# Designing a minibinder around a tryptophan in a DUF1492 protein

A tryptophan sits on a helix of the target, a DUF1492 domain-containing protein from Mycolicibacterium. Its broad aromatic ring shares the site with several leucines and many positively charged arginines and lysines. Every structure and outcome described here comes from computation, and none from a binding experiment.

The target sequence: MNAITSRRNSIGRLDTSNDRRSKLAAARTVEKARAGIDIITSAPPARGSTVIAAREQYLQVLRLRVKYPDDSLTQLAERMGVTKNAYWSLLRRALLHANKIRLKDGR

The starting minibinder, 94 residues long: SIDYFEKDGQYYLQFGDNYYALPDSFIKEFNFDEKAAELASRILKSGNASAAIERNVPESLKDEIEDTRDLLLENGLADPKAVDALIAIIFELD

The predicted pose of the binder on its target:
């Protein structure tokens, strides 16, 4: 089937636009991570070793995003010693955690 | 027919003569299957995913949807329409 081969140029032409969209999305994620760190660190820490460990892991992933704003998800994952998919999932959950705290506080 | 396939380690949604590359990590992370691909194809054909998202989502979920949209774009998903279709699937909109 040659349909994918002939469509490859169409997909390739979108690469520059996709790179720009990806970089803009990363920049927005960096700012959300910065706000998320403030929200999580300002909230009272919950008791329990499991809850404390999750909170620290969320802060670790958010701080890496902010510290290396130009890094790809692969590079951030390497810094943390996890797979890209694991880093992506932790980052998403960390942002969700911050959003839940923010909405509870009325922010 | 199935509008989702893999070729040479790359996953695609097909809509007519157009192909939308999917990030490898999204397929594995969200257990994307044939039913999800069929739903995504219908959403892409309708062209209404963005409107459905805006009409029917609680305020608290809008932040999560926006965050997930940005994370999908950062993960390399190429086309905003494909991203919106996947958002509709993940959050069970429509």
């Amino acid at each position: 089937m040659n349909a994918i081969t002939s469509r490859r140029n169409s997909i390739g032409r979108l690469d520059t636009s996709n790179d720009r969209r990806s970089k803009l999305a990363a920049a927005r994620t960096v700012e959300k991570a910065r706000a998320g760190i403030d929200i999580i660190t300002s909230a009272p820490p919950a008791r329990g070793s499991t809850v404390i460990a999750a909170r620290e892991q969320y802060l670790q992933v958010l701080r890496l995003r902010v510290k290396y704003p130009d890094d790809s998800l692969t590079q951030l994952a390497e810094r943390m010693g996890v797979t890209k998919n694991a880093y992506w999932s932790l980052l998403r959950r960390a942002l969700l955690h911050a959003n839940k705290i923010r909405l509870k506080d009325g922010r | 027919s199935i509008d989702y396939f893999e070729k040479d380690g790359q996953y695609y949604l097909q809509f007519g003569d157009n192909y939308y590359a999917l990030p490898d990590s999204f397929i594995k992370e969200f257990n994307f299957d044939e039913k999800a691909a069929e739903l995504a194809s219908r959403i892409l054909k309708s062209g209404n995913a963005s409107a459905a998202i805006e009409r029917n989502v609680p305020e608290s979920l809008k932040d999560e949807i926006e965050d997930t949209r940005d994370l999908l774009l950062e993960n390399g998903l190429a086309d905003p329409k494909a991203v919106d279709a996947l958002i509709a699937i993940i959050f069970e909109l429509d």

That tryptophan is W88, and the binder approaches it mainly through helix 4. Binder residues L71, L72 and N75 lie against it, while D63, E64, D67, D70 and E74 form salt bridges with the target's basic side chains. Each step below alters the best design so far, called the baseline, and is judged against it.

## 1. What does L71E do?

Predicted affinity falls sharply. In the baseline, the binder's L71 nestles against target W88, L91 and R92, and its backbone hydrogen-bonds to W88. With glutamate there, the calculation cannot place the binder reliably. A likely reason is the cost of burying a charge in a largely greasy spot, even with an arginine nearby. Leucine stays.

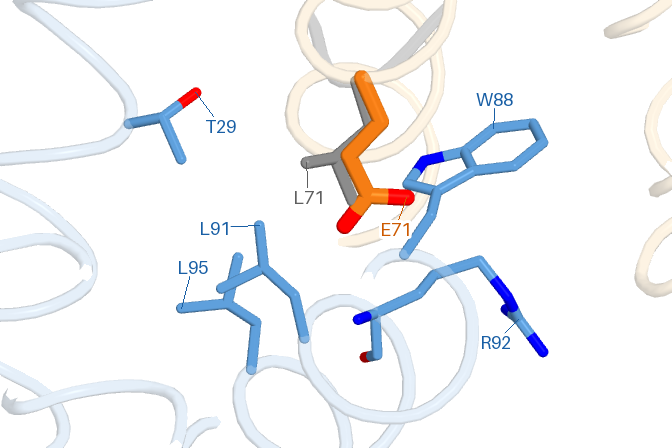
L71E near target T29, W88, L91, R92 and L95, with the old side chain in gray, the new one in orange and target residues in blue. In every panel, a dashed line is a polar contact in that particular model; the text counts only contacts that most of the models share.

## 2. How does L71S fare?

This change is also strongly disfavored by the calculation, and again no trustworthy complex emerges. Serine is neutral, so charge alone cannot explain both results. The shared problem is probably the loss of leucine's hydrophobic bulk against target W88 and L91. The starting design remains the baseline.

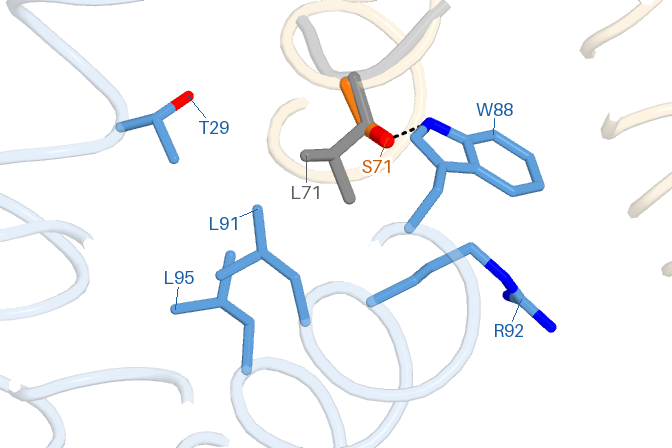
L71S among target T29, W88, L91, R92 and L95.

## 3. What happens with T68L?

The predicted effect is positive, and L68 joins the baseline. On binder helix 4, threonine hydrogen-bonds to target R92, whereas leucine rests against both R92 and W88. Covering the ring with a nonpolar side chain seems worth more than that polar bond. Elsewhere, binder E66 gains a backbone hydrogen bond to target K32, while binder E29 and F30 let go of target S89 and W88, respectively.

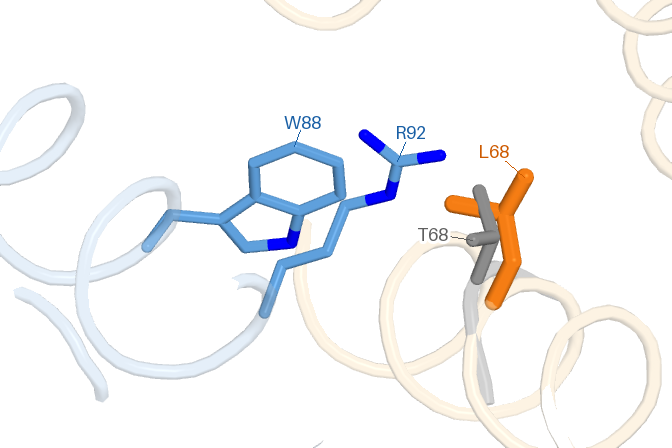
T68L beside target W88 and R92.

## 4. What comes of pairing Y19F with S60T?

Predicted affinity is about the same, so neither change is kept. Binder Y19, on strand 3, has no consistent partner in this baseline, and phenylalanine, which lacks its hydroxyl, meets target I11. Position 60 on helix 4 only grazes target L103 as either serine or threonine. The added contact brings no evident benefit.

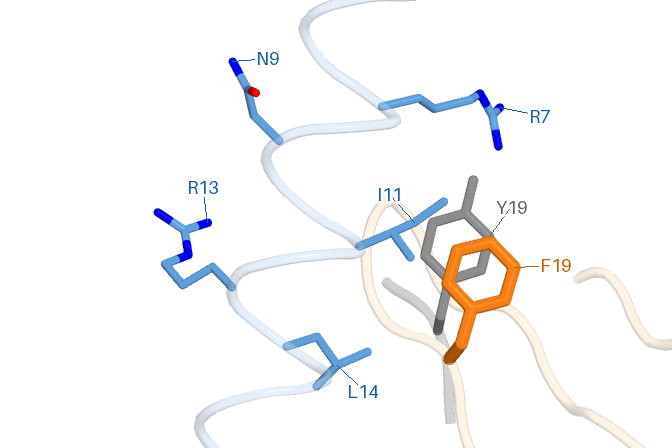
Y19F with target R7, N9, I11, R13 and L14.

## 5. What is the effect of D79T?

The computed effect is neutral, and D79 stays. This binder loop residue has no lasting contact with the target, and threonine merely brushes target N18. Binder L73 also slips away from target A25. The negative charge at position 79 appears to matter little.

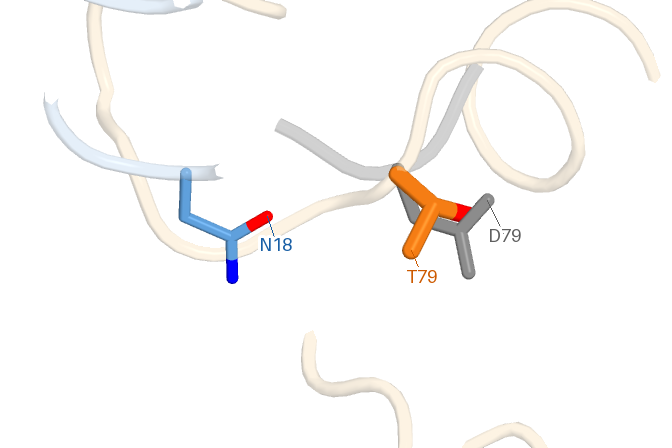
D79T next to target N18.

## 6. How does the design respond to E74F?

The change is computed to be highly unfavorable and is dropped. On helix 4, binder E74 lies against target A26 and L73 and forms a salt bridge with R65. Phenylalanine could suit the nonpolar neighbors, but it is bulkier and cannot pair with arginine. Either drawback may explain why the binder's placement becomes uncertain.

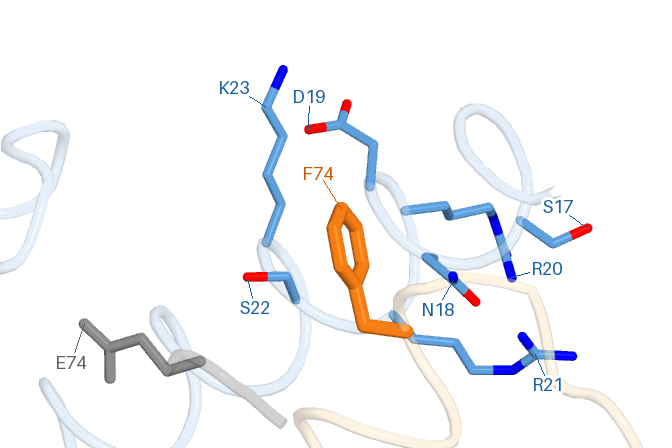
E74F laid onto the earlier design's pose, with target residues S17 through K23.

## 7. What follows from P80S?

Predicted affinity falls, so proline is retained. Binder P80, in helix 5, leans on target R21, a contact that serine does not maintain. The binder shifts: its A78 gains a backbone hydrogen bond to R21, but its E64 and L68 lose their hold on target R92. Proline's rigid ring may help seat this end of the interface.

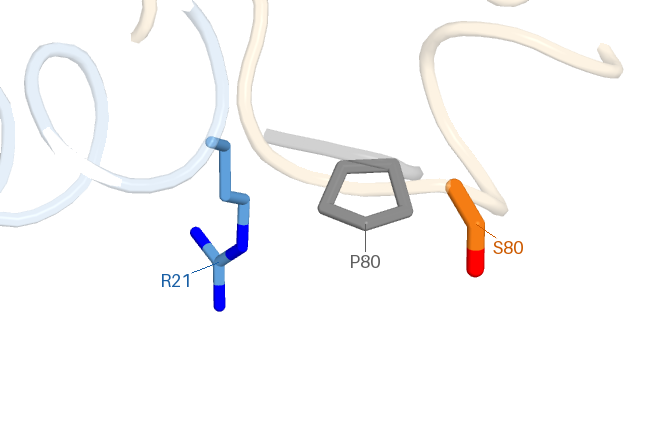
P80S alongside target R21.

## 8. What do K28H and L72P do together?

The predicted effect is strongly negative, and both are discarded. Binder K28, in helix 1, has no regular target partner, while L72 touches target W88. The variant yields no dependable binding geometry. Proline is the likelier cause, since it removes a backbone hydrogen bond donor inside helix 4, but this step does not separate the changes.

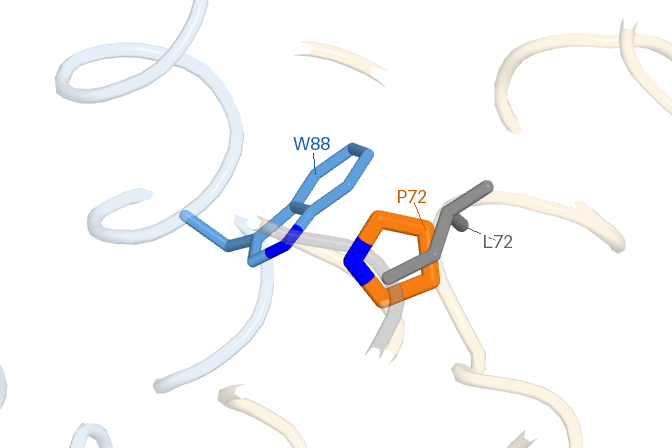
L72P beside target W88.

## 9. Where does L73Y lead?

The calculation favors it, and Y73 is carried forward. On binder helix 4, the leucine contacts target A25 and makes a backbone hydrogen bond to S22. Tyrosine keeps only the A25 contact, and binder N75 loses its links to target L73 and K84. An aromatic ring offers a broader surface, but the contacts do not explain the gain.

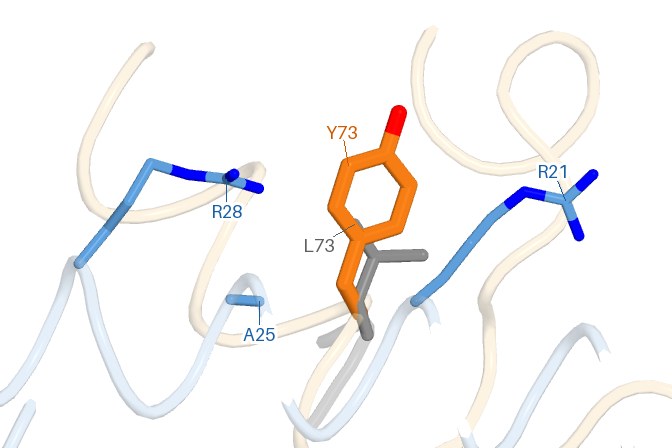
Binder change L73Y near target R21, A25 and R28.

## 10. How do E64W and P80W play out?

Together they are expected to hurt a great deal, and the baseline stands. Binder E64 forms a salt bridge with target R92 and lies against L96, while binder P80 meets target R21. With tryptophans at both positions, the model finds no convincing arrangement. Crowding, lost charge or lost rigidity could each contribute.

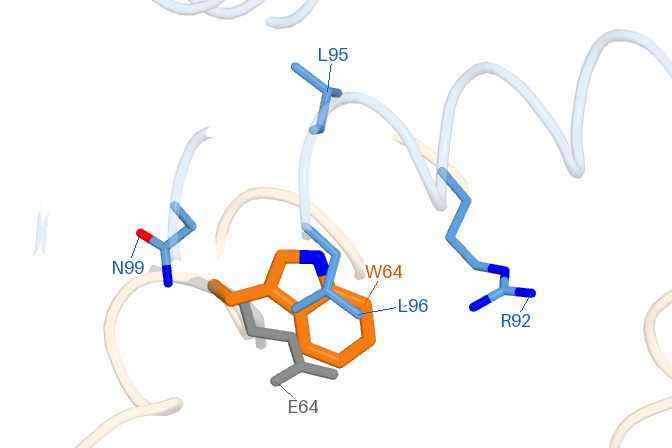
E64W with target R92, L95, L96 and N99.

## 11. What about L68P with D79S?

Predicted affinity drops steeply, so neither is adopted. In the baseline, binder L68 covers target W88 and R92, and binder D79 only skims target N18. The variant cannot be positioned with confidence. Because position 79 tolerates threonine in step 5, suspicion falls on the proline, which removes leucine's surface and probably distorts helix 4.

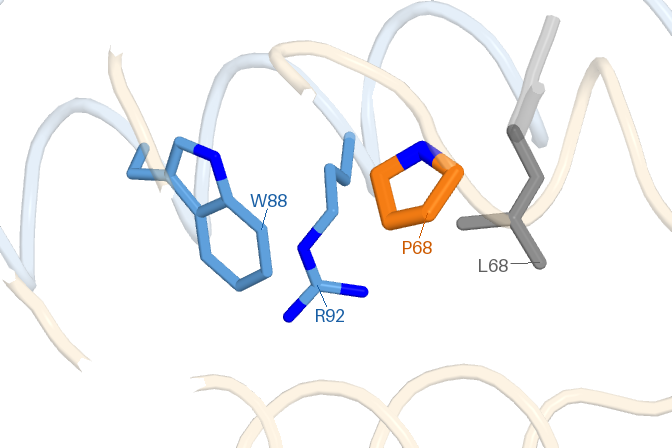
L68P next to target W88 and R92.

## 12. What results from D63Q plus E64S?

The pair is heavily disfavored by the calculation and is set aside. On helix 4, binder D63 pairs with target R102, and binder E64 pairs with target R92 while touching L96. The neutral replacements cannot form salt bridges, and no credible complex is predicted. Charge matching probably matters here, though each residue's share is unknown.

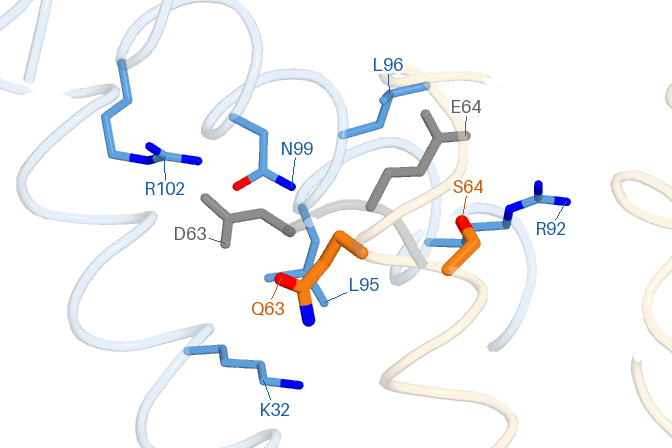
D63Q and E64S laid onto the earlier design's pose, with target K32, R92, L95, L96, N99 and R102.

## 13. How do P23S and L71M fare?

Their predicted effect is large and negative, leaving the baseline as it is. Binder P23 rests on target W88 from a loop, whereas serine only just reaches target N85. Methionine at 71 preserves leucine's contacts with target W88, L91 and R92. Meanwhile, binder D67 loses target L95, and binder N75 regains target L73 and K84.

Losing proline's contact with the ring could be costly, as could methionine's greater flexibility. Neither change is tested alone.

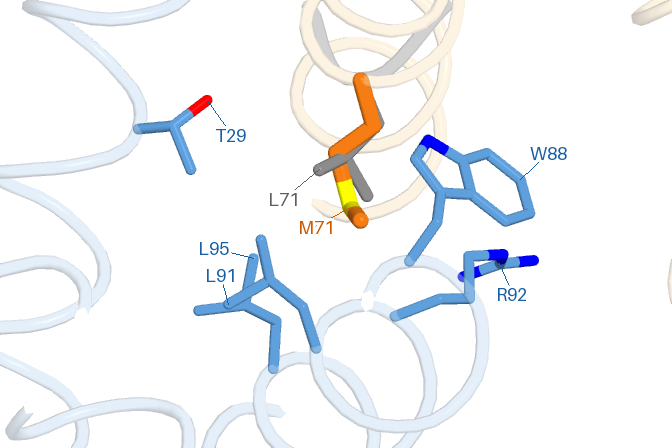
L71M among target T29, W88, L91, R92 and L95.

## 14. What does K7E do?

Predicted affinity hardly moves, and K7 stays. On binder strand 1, lysine has no stable target contact, while glutamate forms a salt bridge with target R8. Binder L71 and N75 pick up target L95 and L73, respectively, and binder L68 loses target R92. A peripheral salt bridge may earn little because water competes for both charges.

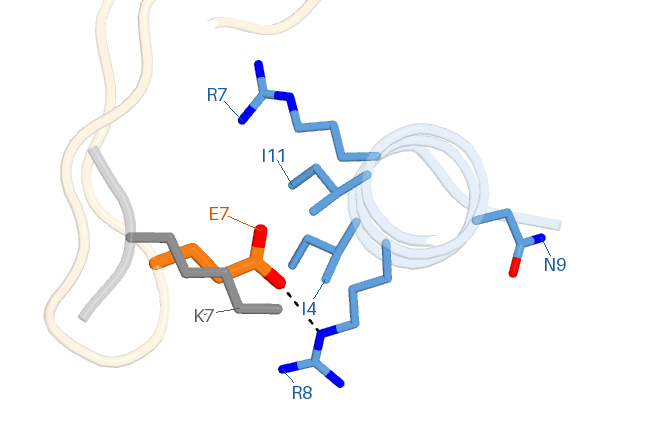
K7E with target I4, R7, R8, N9 and I11.

## 15. What happens with N31G and N75W?

Predicted affinity rises, and both changes enter the baseline. Binder loop position 31 has no persistent target contact before or after. On helix 4, N75 touches only target W88, but tryptophan spreads across K84, N85 and W88 and makes a backbone hydrogen bond with K84. Binder D24 gains a backbone hydrogen bond to target N85, and binder L71 reaches target L95, though binder L68 loses target R92.

The larger contact surface at 75 is a plausible cause, but this step alone cannot exclude the glycine.

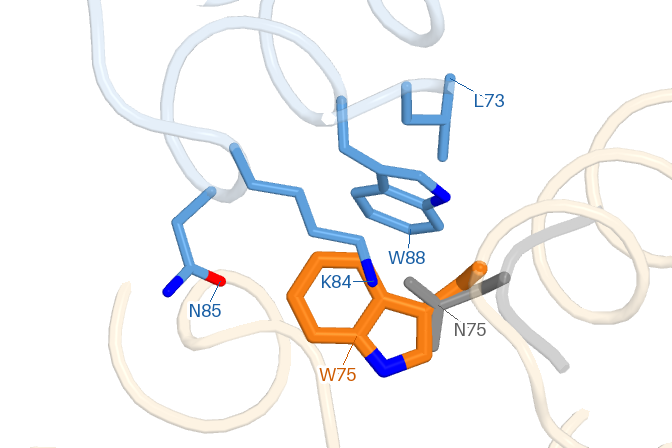
N75W beside target L73, K84, N85 and W88.

## 16. What comes of D24N with W75L?

The combination is computed to be unfavorable and is not kept. Leucine at binder position 75 holds on to target W88 but gives up K84 and N85. In helix 1, asparagine at 24 loses aspartate's backbone hydrogen bond to target N85 and scarcely meets it, although binder S25 now does. Binder P23 and L71 also part from target W88 and L95, respectively. Being hydrophobic may not be enough at 75, but D24N could share the blame.

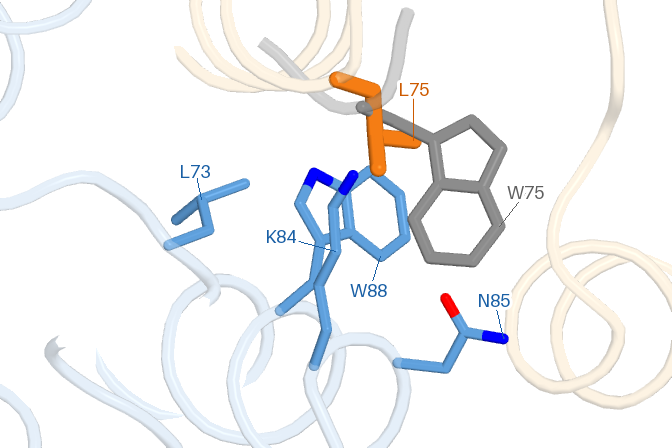
W75L near target L73, K84, N85 and W88.

## 17. How does the design respond to E64A?

This change is expected to hurt, so E64 remains. In this baseline, the binder's glutamate lies along target L96 without a salt bridge to R92. Alanine makes only glancing contact with target L96 and N99, and a new hydrogen bond from binder S25 to the backbone of target N85 does not compensate. Since the variants containing serine or tryptophan here also lose ground, glutamate's particular reach and charge may both be useful.

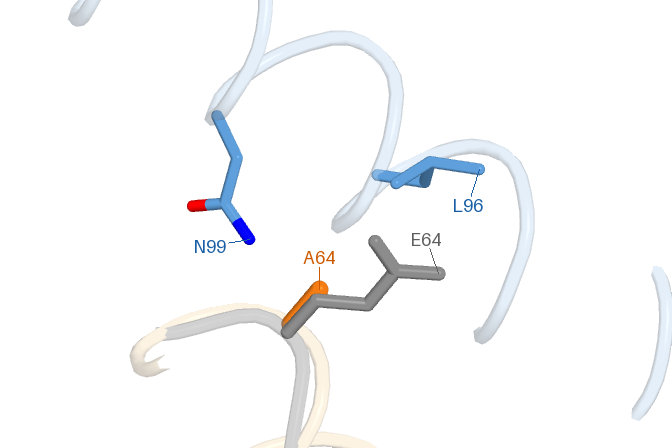
E64A alongside target L96 and N99.

## 18. What is the effect of W75N?

Predicted affinity falls, and tryptophan stays. The restored asparagine hydrogen-bonds to target K84 and touches W88, but it lacks the ring's close fit against K84 and N85. Binder D24 loses its hydrogen bond to target N85, and binder L71 loses target L95. Because G31 is still present, this reversal isolates position 75 and supports a benefit from tryptophan itself.

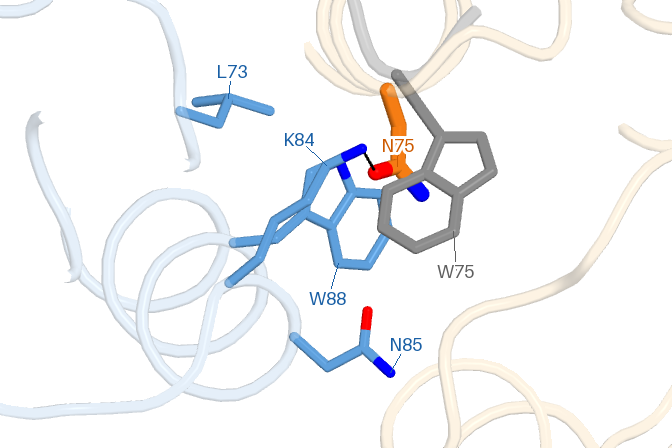
W75N with target L73, K84, N85 and W88.

## 19. What do S25A and L77I do together?

The pair is favored by the calculation, and both are kept. Binder position 25, in helix 1, contacts target W88 as either serine or alanine, while loop position 77 has no settled target partner in either form. The binder shifts, bringing its W75 against target L73. Alanine may suit the helix and the nonpolar ring better, or branched isoleucine may reshape the loop, but neither can take sole credit.

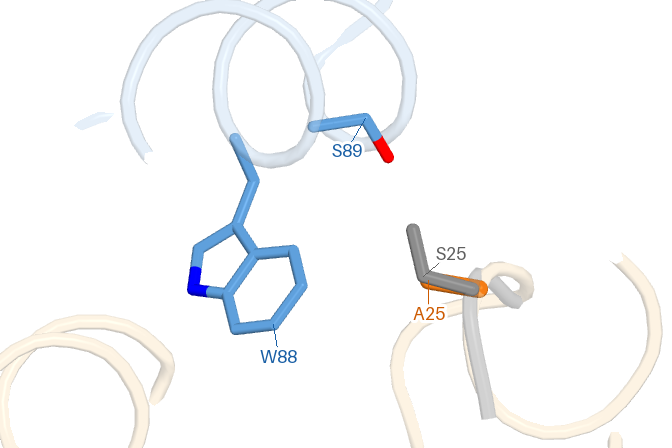
S25A next to target W88 and S89.

## The resulting design

The best design overall carries S25A, N31G, T68L, L73Y, N75W and L77I. It is computed to be far more favorable than the start, and its interface is predicted with confidence.

Its sequence: SIDYFEKDGQYYLQFGDNYYALPDAFIKEFGFDEKAAELASRILKSGNASAAIERNVPESLKDEIEDLRDLLYEWGIADPKAVDALIAIIFELD

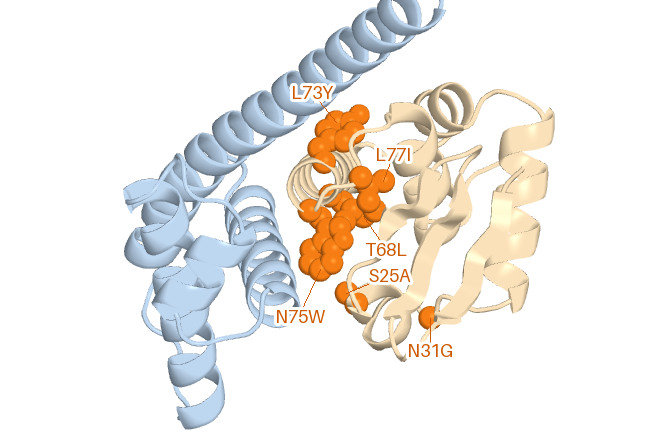
The whole final complex, with the target in pale blue, the binder in pale orange and side chains that differ from the start as orange spheres.

## What this target wants from a binder

The predictions favor a nonpolar enclosure for target W88, built mainly from binder helix 4. That means leucine at 68 and 71, with L72 alongside, and tryptophan at 75 to extend the contact to target L73, K84 and N85. Binder P23 and A25 also line the ring, though neither is tested alone. Toward target R21 and A25, tyrosine at binder position 73 and proline at 80 are preferred.

Around this core, the predictions favor keeping acidic side chains opposite the target's basic ones: binder E74 with target R65, and binder D63 with target R102. Glutamate is also preferred at 64, beside target L96. Binder D67 and D70 pair with target K32, and D70 with R28 as well, but no step probes them.

The changes to avoid, by these calculations, are polar or charged residues at 71, phenylalanine at 74, shorter side chains at 64 or 75, and probably any proline within helix 4. New contacts from the binder's strands to the target's N-terminal stretch bring no clear predicted gain.